The target is a barstar (barnase inhibitor) domain-containing protein from Actinomycetes.

Target sequence: MIRFFDRQFAEEYETYLAVEMRGDGLHARFDDLTLSVWDDETLADFLDGLVADFRGWTGQRTWRINHLTLNAAFQSGGHVSLGWTLQRWLTRADSWQATLTTWIEAGEELAALASDVRAFVTHS

Starting nanobody, numbered sequentially along the chain: QVQLVETGGGLVQPGGSLRLSCTASGFEDGISVMHWVRQAPGKGLEWLSSIRRDGSLTSYADSVKGRFTISRDNAKNTLYLQMNSLQPDDTAVYFCARFELIIGSGPPGYWGQGTQVTVSS

Backbone model:
Amino acid sequence: MIRFFDRQFAEEYETYLAVEMRGDGLHARFDDLTLSVWDDETLADFLDGLVADFRGWTGQRTWRINHLTLNAAFQSGGHVSLGWTLQRWLTRADSWQATLTTWIEAGEELAALASDVRAFVTHS
Amino acid sequence: QVQLVETGGGLVQPGGSLRLSCTASGFEDGISVMHWVRQAPGKGLEWLSSIRRDGSLTSYADSVKGRFTISRDNAKNTLYLQMNSLQPDDTAVYFCARFELIIGSGPPGYWGQGTQVTVSS
């Protein structure tokens, strides 16, 4: 399970939120993730790009900000594997990171996720 | 079991004041960022305000800024909304809420049954 919560709009261009990962034997959390409309690519725009390519792609597509990385790979049978990586420190060798993979159908389910993410993170 | 219970609504004349309360229980990670939202008759949900766990950051919608004040008492697991200078357009059901998005499952919302605020002469 990957959960976004504690969303706050701090400026017209910034969103703060917390991220939690829970899996069998895994529990990781980061409380002060910042999303900006001035990032090179927003998470919402990245997901919309995956939705547009619902017929598939080769290799991984990567979205990355401080503390959170998303790797997306198209799988046979019309599924997308979403590899979510959360890390405490960006450049320290004595940091931790955690990765959890979620599976989603490339059509309606991926489109619903992209829409839900945009609604959750976009100041409107 | 997660529970949010809103109280303090009622009938008030234009220009009046009300203080809403929200008691939260059953959250495993305690009370975190909390929100007030409202739903006017025949309209969708309108976000009003948010407050961090420690009270260090508050935010308000333009429609209520300067009139409404969010606060919290963590010892009582209680969230407050002080509403001043109420107008008929503030008539709505008011909810306290905690928002989250679970990847692959859609966005669950935690809110109570709400409390009715009616502003009428």

All structures and effects described here are computed, and none has been confirmed by experiment.

The first variant carries p.Ser32Gly in the binder's CDR1 loop and p.Ile102Tyr in CDR3. Ser32 hydrogen-bonds to target Asp6, and Ile102 rests against target Met1 and Arg3. When you put both mutations into the binder, predicted affinity rises. Gly32 only grazes Asp6, Tyr102 keeps the same partners, and binder Arg52 gains contact with target Tyr16. Either mutation could be responsible, and both carry forward in the running best.

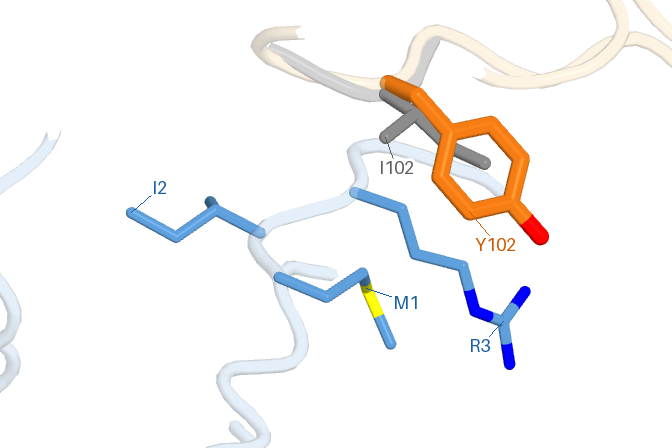
Mutation p.Ile102Tyr beside target Met1, Ile2 and Arg3, with the old side chain gray, the new one orange and target residues blue. Throughout, dashed lines are the polar contacts of just the one model drawn; some don't hold up in repeat predictions, and the text doesn't count them.

In CDR2, p.Leu57Arg replaces a leucine that lies against target Gln8 and Ala10 and makes a backbone hydrogen bond to Gln8. As a result, predicted affinity is neither gained nor lost. Arg57 adds a hydrogen bond to Gln8 and reaches target Tyr16, while binder His35 bonds to the backbone of target Arg7. Binder Arg52 loses Tyr16, which may offset these gains. Leu57 stays.

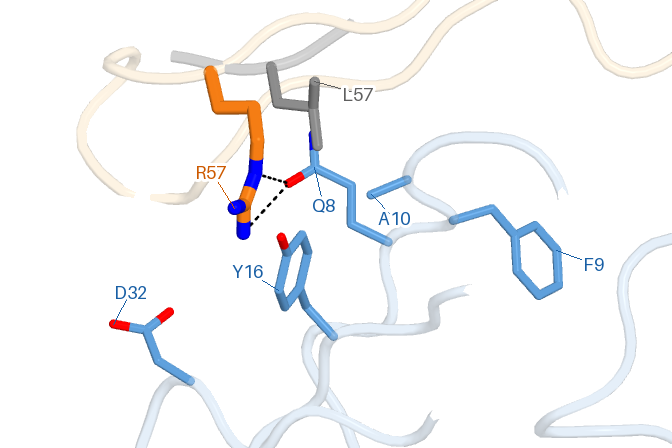
Mutation p.Leu57Arg near target Gln8, Ala10 and Tyr16.

The next variant combines p.Gly32His, p.Glu100Val and p.Leu101Val. Gly32 brushes target Asp6, while Glu100 forms a salt bridge with target Arg3 and touches Phe5. Leu101 pairs backbones with target Phe4 and nestles among Phe4, Asp116, Val117 and Phe120. The modelled complex binds far less tightly than the running best, and the variant is dropped. No reliable binding arrangement emerges. Valine lacks glutamate's charge and leucine's reach, either of which could matter.

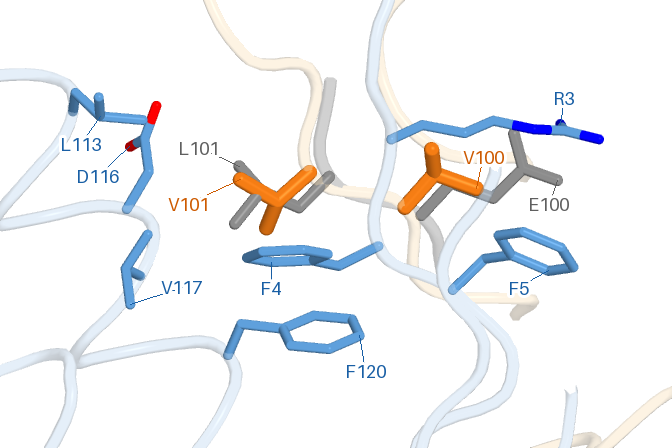
Mutations p.Leu101Val and p.Glu100Val with target Arg3, Phe4, Phe5 and Phe120.

Mutation p.Arg98Trp removes a CDR3 positive charge that sits near another, target Arg3. This binder should bind far less avidly than the running best, so Arg98 stays. Its position on the target becomes uncertain. Any relief from repulsion is perhaps outweighed by a bulky ring disturbing the base of the loop.

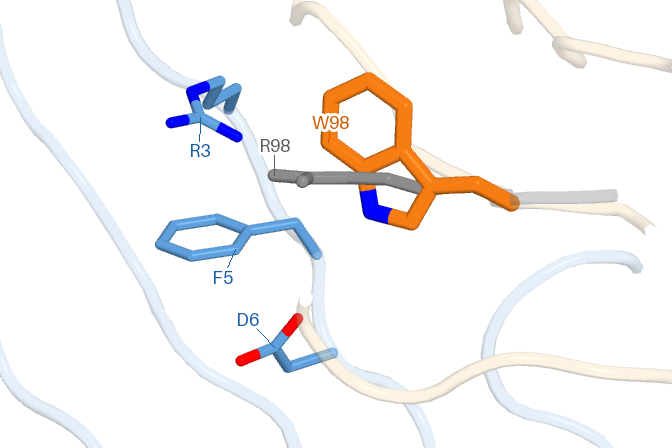
Mutation p.Arg98Trp near target Arg3, Phe5 and Asp6.

Back in CDR2, p.Arg52Asn replaces an arginine with a salt bridge to target Asp32, contact with Tyr16 and a backbone hydrogen bond to Gln8. When you put it into the binder, predicted affinity holds. Asn52 merely skims Gln8, which suggests that the arginine's contacts bring little net benefit, as is common for exposed salt bridges. The running best is unchanged.

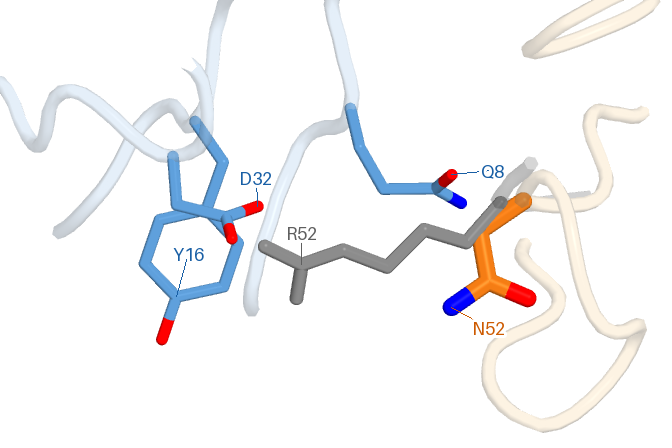
Mutation p.Arg52Asn with target Gln8, Tyr16 and Asp32.

Mutations p.Ser50Arg, p.Arg52Glu and p.Ser59Asp redistribute charge across CDR2. Both serines lightly touch target Gln8, Ser59 also brushes target Phe9, and Arg52 pairs with target Asp32. As a result of these mutations, much predicted affinity is lost, and none is kept. The binder cannot be placed with confidence. Glu52 might repel Asp32, or Arg50 might crowd the interface.

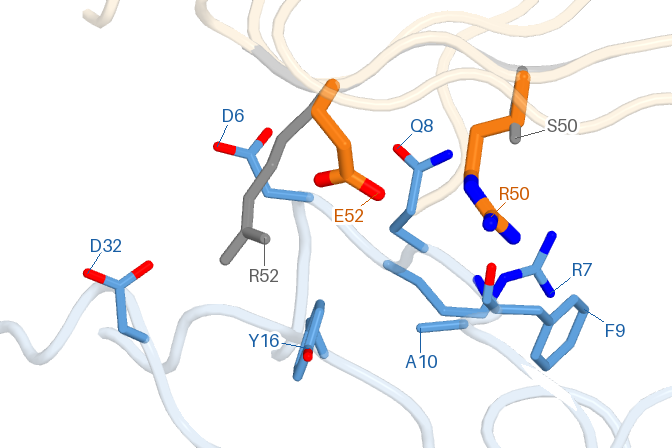
Mutations p.Arg52Glu and p.Ser50Arg, with the variant laid onto the earlier design's pose, near target Gln8, Tyr16 and Asp32.

Next come p.Gly30Asp, p.Leu101Phe and p.Ile103Val. Gly30 in CDR1 has no stable target contact, and Leu101 sits between target Phe4 and the helix bearing Phe120. Ile103 pairs backbones with target Ile2 and touches Ile2, Trp84, Thr102 and Leu113 on the target. The complex is predicted to bind far less tightly than the running best, which stands. No trustworthy geometry results, but enlarging one hydrophobic side chain while shortening another may spoil their fit.

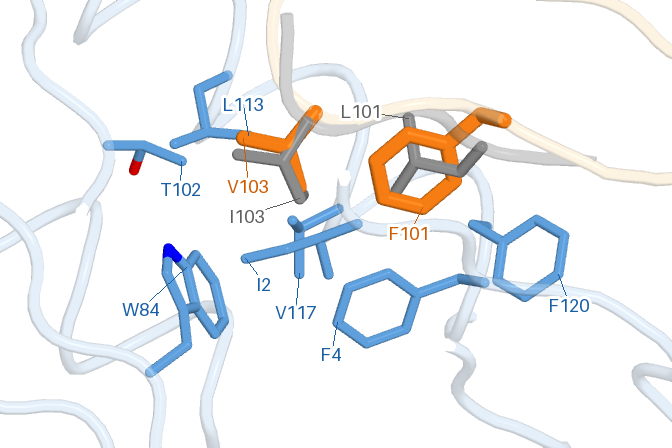
Mutations p.Leu101Phe and p.Ile103Val among target Ile2, Phe4, Trp84 and Phe120.

The pair p.Ser50Thr and p.Leu57Val alters a serine that grazes target Gln8 and a leucine that contacts target Gln8 and Ala10. This binder should bind less avidly than the running best and is set aside. Neither new residue steadily touches the target, and binder Arg52 loses target Tyr16, although binder Glu28 gains a salt bridge to target Arg22. Side chains that branch close to the backbone may fit poorly against this strand.

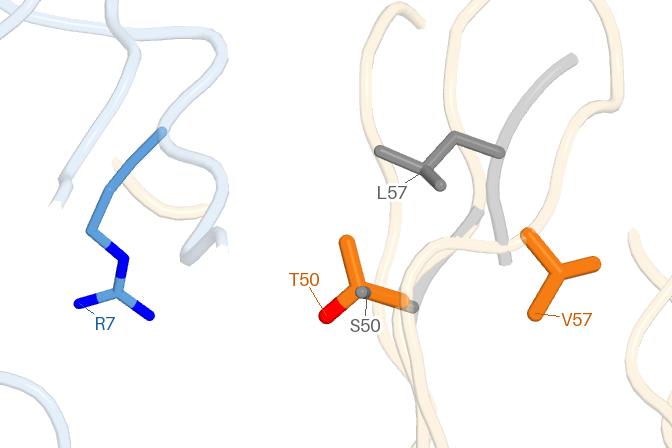
Mutations p.Leu57Val and p.Ser50Thr, with the old binder laid onto the new pose, near target Arg7.

In CDR3, p.Glu100Gln neutralizes the salt-bridge partner of target Arg3, and p.Ile103Met changes the residue lying against target Ile2, Trp84, Thr102 and Leu113. When you introduce both, computed affinity holds, and the running best remains. Gln100 hydrogen-bonds to Arg3, and Met103 keeps the backbone pairing while trading Thr102 and Leu113 for target Phe4 and Val117. Binder Arg98 gains a salt bridge to target Asp6, but binder Leu101 loses its packing against Phe4. Similar chemistry seems to allow an even exchange.

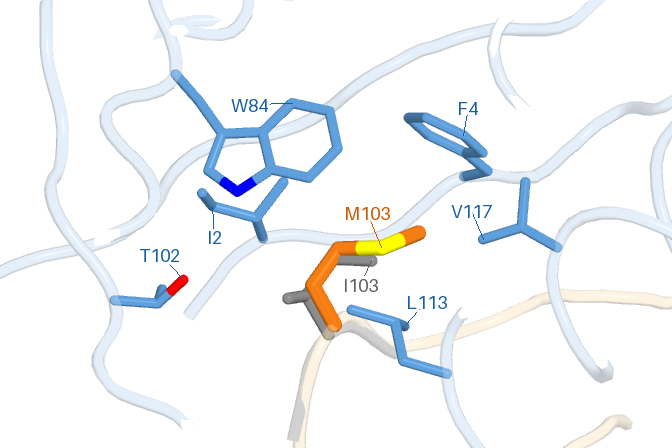
Mutation p.Ile103Met among target Ile2, Phe4, Trp84 and Val117.

Another variant joins p.Gly30Pro, p.Arg52Asn and p.Tyr102Ile. Gly30 has no steady partner, Arg52 contacts target Gln8, Tyr16 and Asp32, and Tyr102 covers target Met1 and Arg3. As a result of this combination, predicted affinity is lost, and it is not adopted. Asn52 retains only a faint touch on Gln8, while Ile102 keeps both partners. Binder Arg98 and Pro107 gain target Asp6 and Asp116, respectively. Since p.Arg52Asn alone is neutral, the contacts explain little; Pro30, still without a partner, may constrain CDR1.

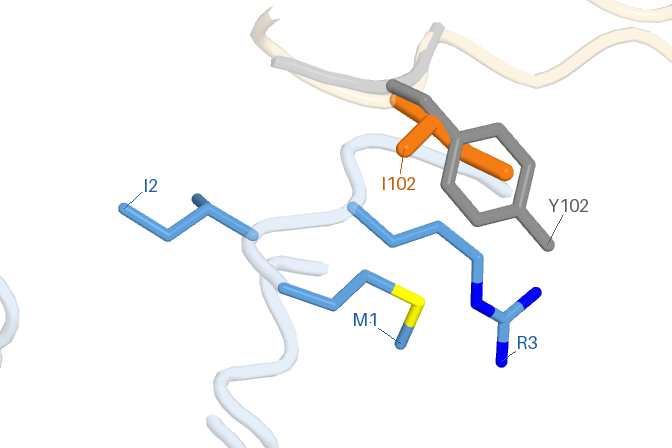
Mutation p.Tyr102Ile beside target Met1, Ile2 and Arg3.

Now consider p.Gly32Ser, p.Val33Pro and p.Ser56Gly. Gly32 skims target Asp6, Val33 leans on it and bonds to it through the backbone, and Ser56 in CDR2 has no lasting contact. The modelled complex binds far less tightly than the running best, so the variant is discarded. Its arrangement is unresolved, but proline has no backbone amide hydrogen and could break the bond to Asp6.

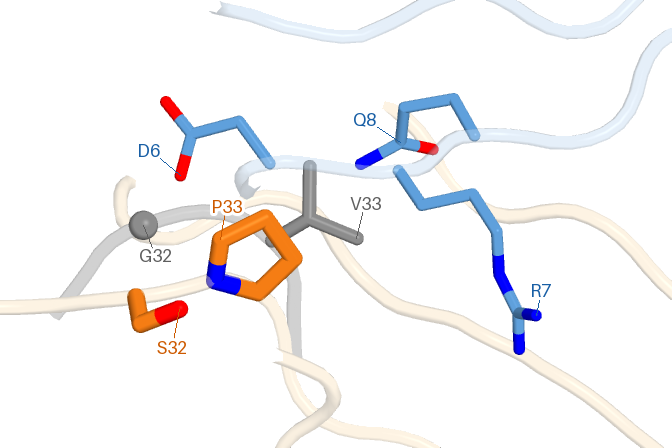
Mutations p.Val33Pro and p.Gly32Ser near target Asp6, Arg7 and Gln8.

On its own, p.Tyr102Ile restores the starting residue where tyrosine meets target Met1 and Arg3. This binder should bind about as avidly as the running best, which keeps Tyr102. Isoleucine touches the same partners, though binder Arg52 loses target Tyr16. The ring appears dispensable, pointing to p.Ser32Gly as the likelier source of the first gain.

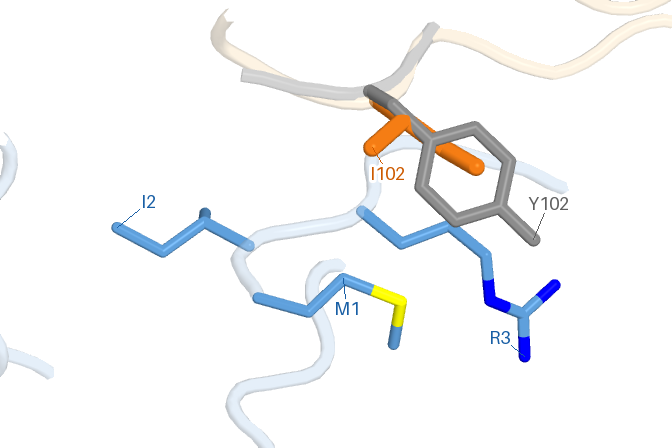
Mutation p.Tyr102Ile with target Met1, Ile2 and Arg3.

Mutations p.Arg52Asn, p.Leu57Arg and p.Tyr102Ile now arrive together. Arg52 reaches target Gln8, Tyr16 and Asp32, Leu57 meets target Gln8 and Ala10, and Tyr102 meets target Met1 and Arg3. When you put all three into the binder, predicted affinity rises, and this becomes the running best. Asn52 hardly touches Gln8, Arg57 adds a hydrogen bond to it and lies against Tyr16, and Ile102 keeps its partners. Binder His35 bonds to the backbone of target Arg7, and binder Arg53 meets target Asp6. Each mutation is neutral alone, so they appear to cooperate, perhaps because shortening residue 52 lets Arg57 use Tyr16 without a competing positive neighbor.

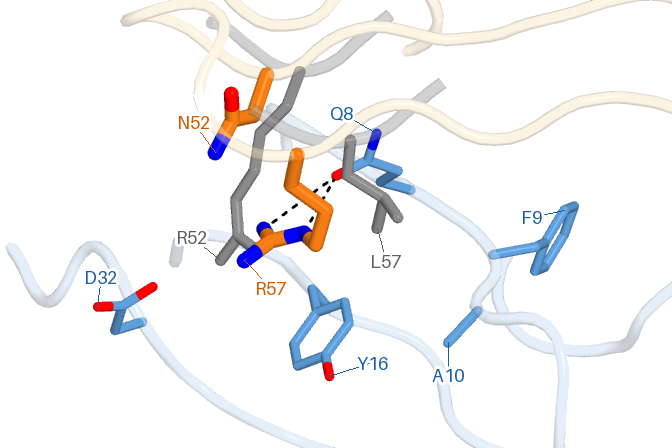
Mutations p.Leu57Arg and p.Arg52Asn near target Gln8, Tyr16 and Asp32.

The following variant carries p.Glu28Asp, p.Asn52Arg and p.Leu101Phe. Glu28 in CDR1 grazes target Arg22, Asn52 grazes target Gln8, and Leu101 fits between target Phe4 and the helix. As a result of these mutations, predicted affinity drops sharply, and the running best stands. Asp28 has no stable contact, Arg52 regains target Asp32, and Phe101 keeps leucine's contacts while adding target Leu113. Binder Arg53 and Phe99 lose their packing against target Asp6 and Arg7, respectively. The larger ring, or having both Arg52 and Arg57, may shift the binder unfavorably.

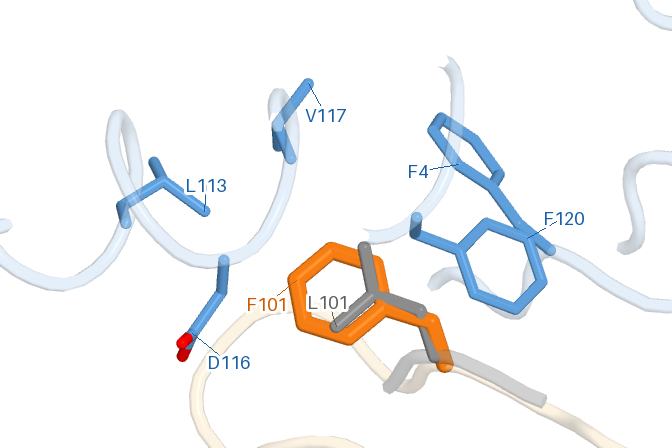
Mutation p.Leu101Phe among target Phe4, Leu113, Asp116, Val117 and Phe120.

Further along CDR3, p.Pro108Ile replaces a proline with no steady target contact. The complex is predicted to bind far more tightly than the running best, and the mutation is kept. Ile108 has no steady contact either, so contacts do not explain the gain. Releasing proline's backbone constraint may help the loop settle against the target.

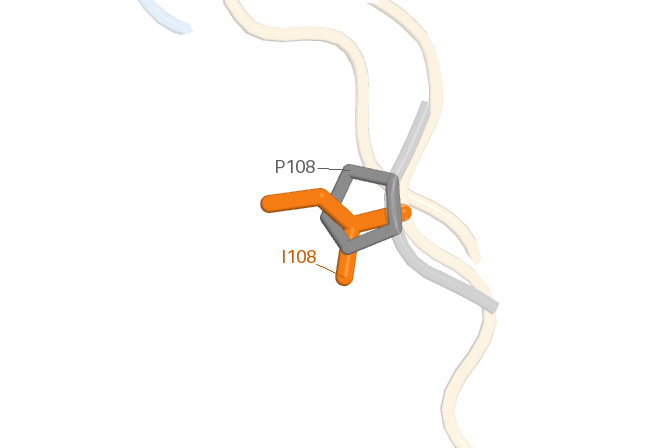
Mutation p.Pro108Ile, with no target residue close enough to be drawn.

The best design overall carries p.Ser32Gly, p.Arg52Asn, p.Leu57Arg and p.Pro108Ile. It has a confidently modelled interface and is predicted to bind far more tightly than the starting nanobody.

Final sequence: QVQLVETGGGLVQPGGSLRLSCTASGFEDGIGVMHWVRQAPGKGLEWLSSINRDGSRTSYADSVKGRFTISRDNAKNTLYLQMNSLQPDDTAVYFCARFELIIGSGPIGYWGQGTQVTVSS

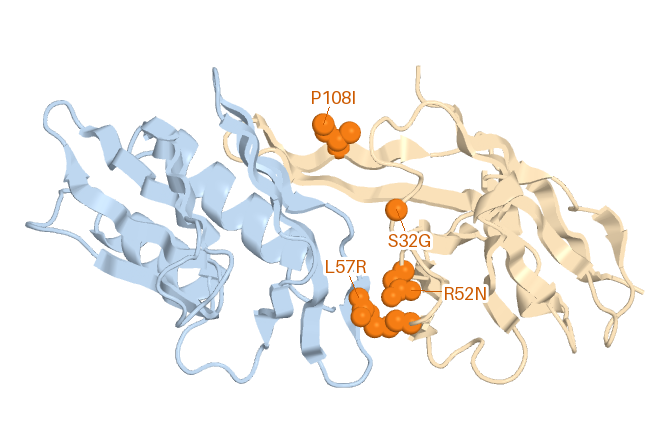
The whole final complex, with the target pale blue, the binder pale orange and side chains that differ from the start as orange spheres.

Against this target, the predictions favor a CDR3 whose residues 101 and 103 pair backbones with target Phe4 and Ile2. They favor leucine at binder position 101 and accept isoleucine or methionine at 103, hydrophobic side chains that fit between the target's strand and helix. Position 102 accepts isoleucine or tyrosine, and position 100 suits a polar partner for target Arg3, either glutamate or, alongside Met103, glutamine. Away from direct contact, isoleucine is strongly preferred to proline at 108.

Along target Asp6 to Phe9, the favored binder has glycine at 32, keeps the backbone hydrogen bond of Val33, and combines the short Asn52 with Arg57, which reaches target Gln8 and Tyr16. The predictions argue against tryptophan at binder position 98. They also disfavor variants with valine or phenylalanine at 101, proline at 30 or 33, Thr50 with Val57, or Arg50 with Glu52 and Asp59, although these appear only in combinations and none can be blamed alone.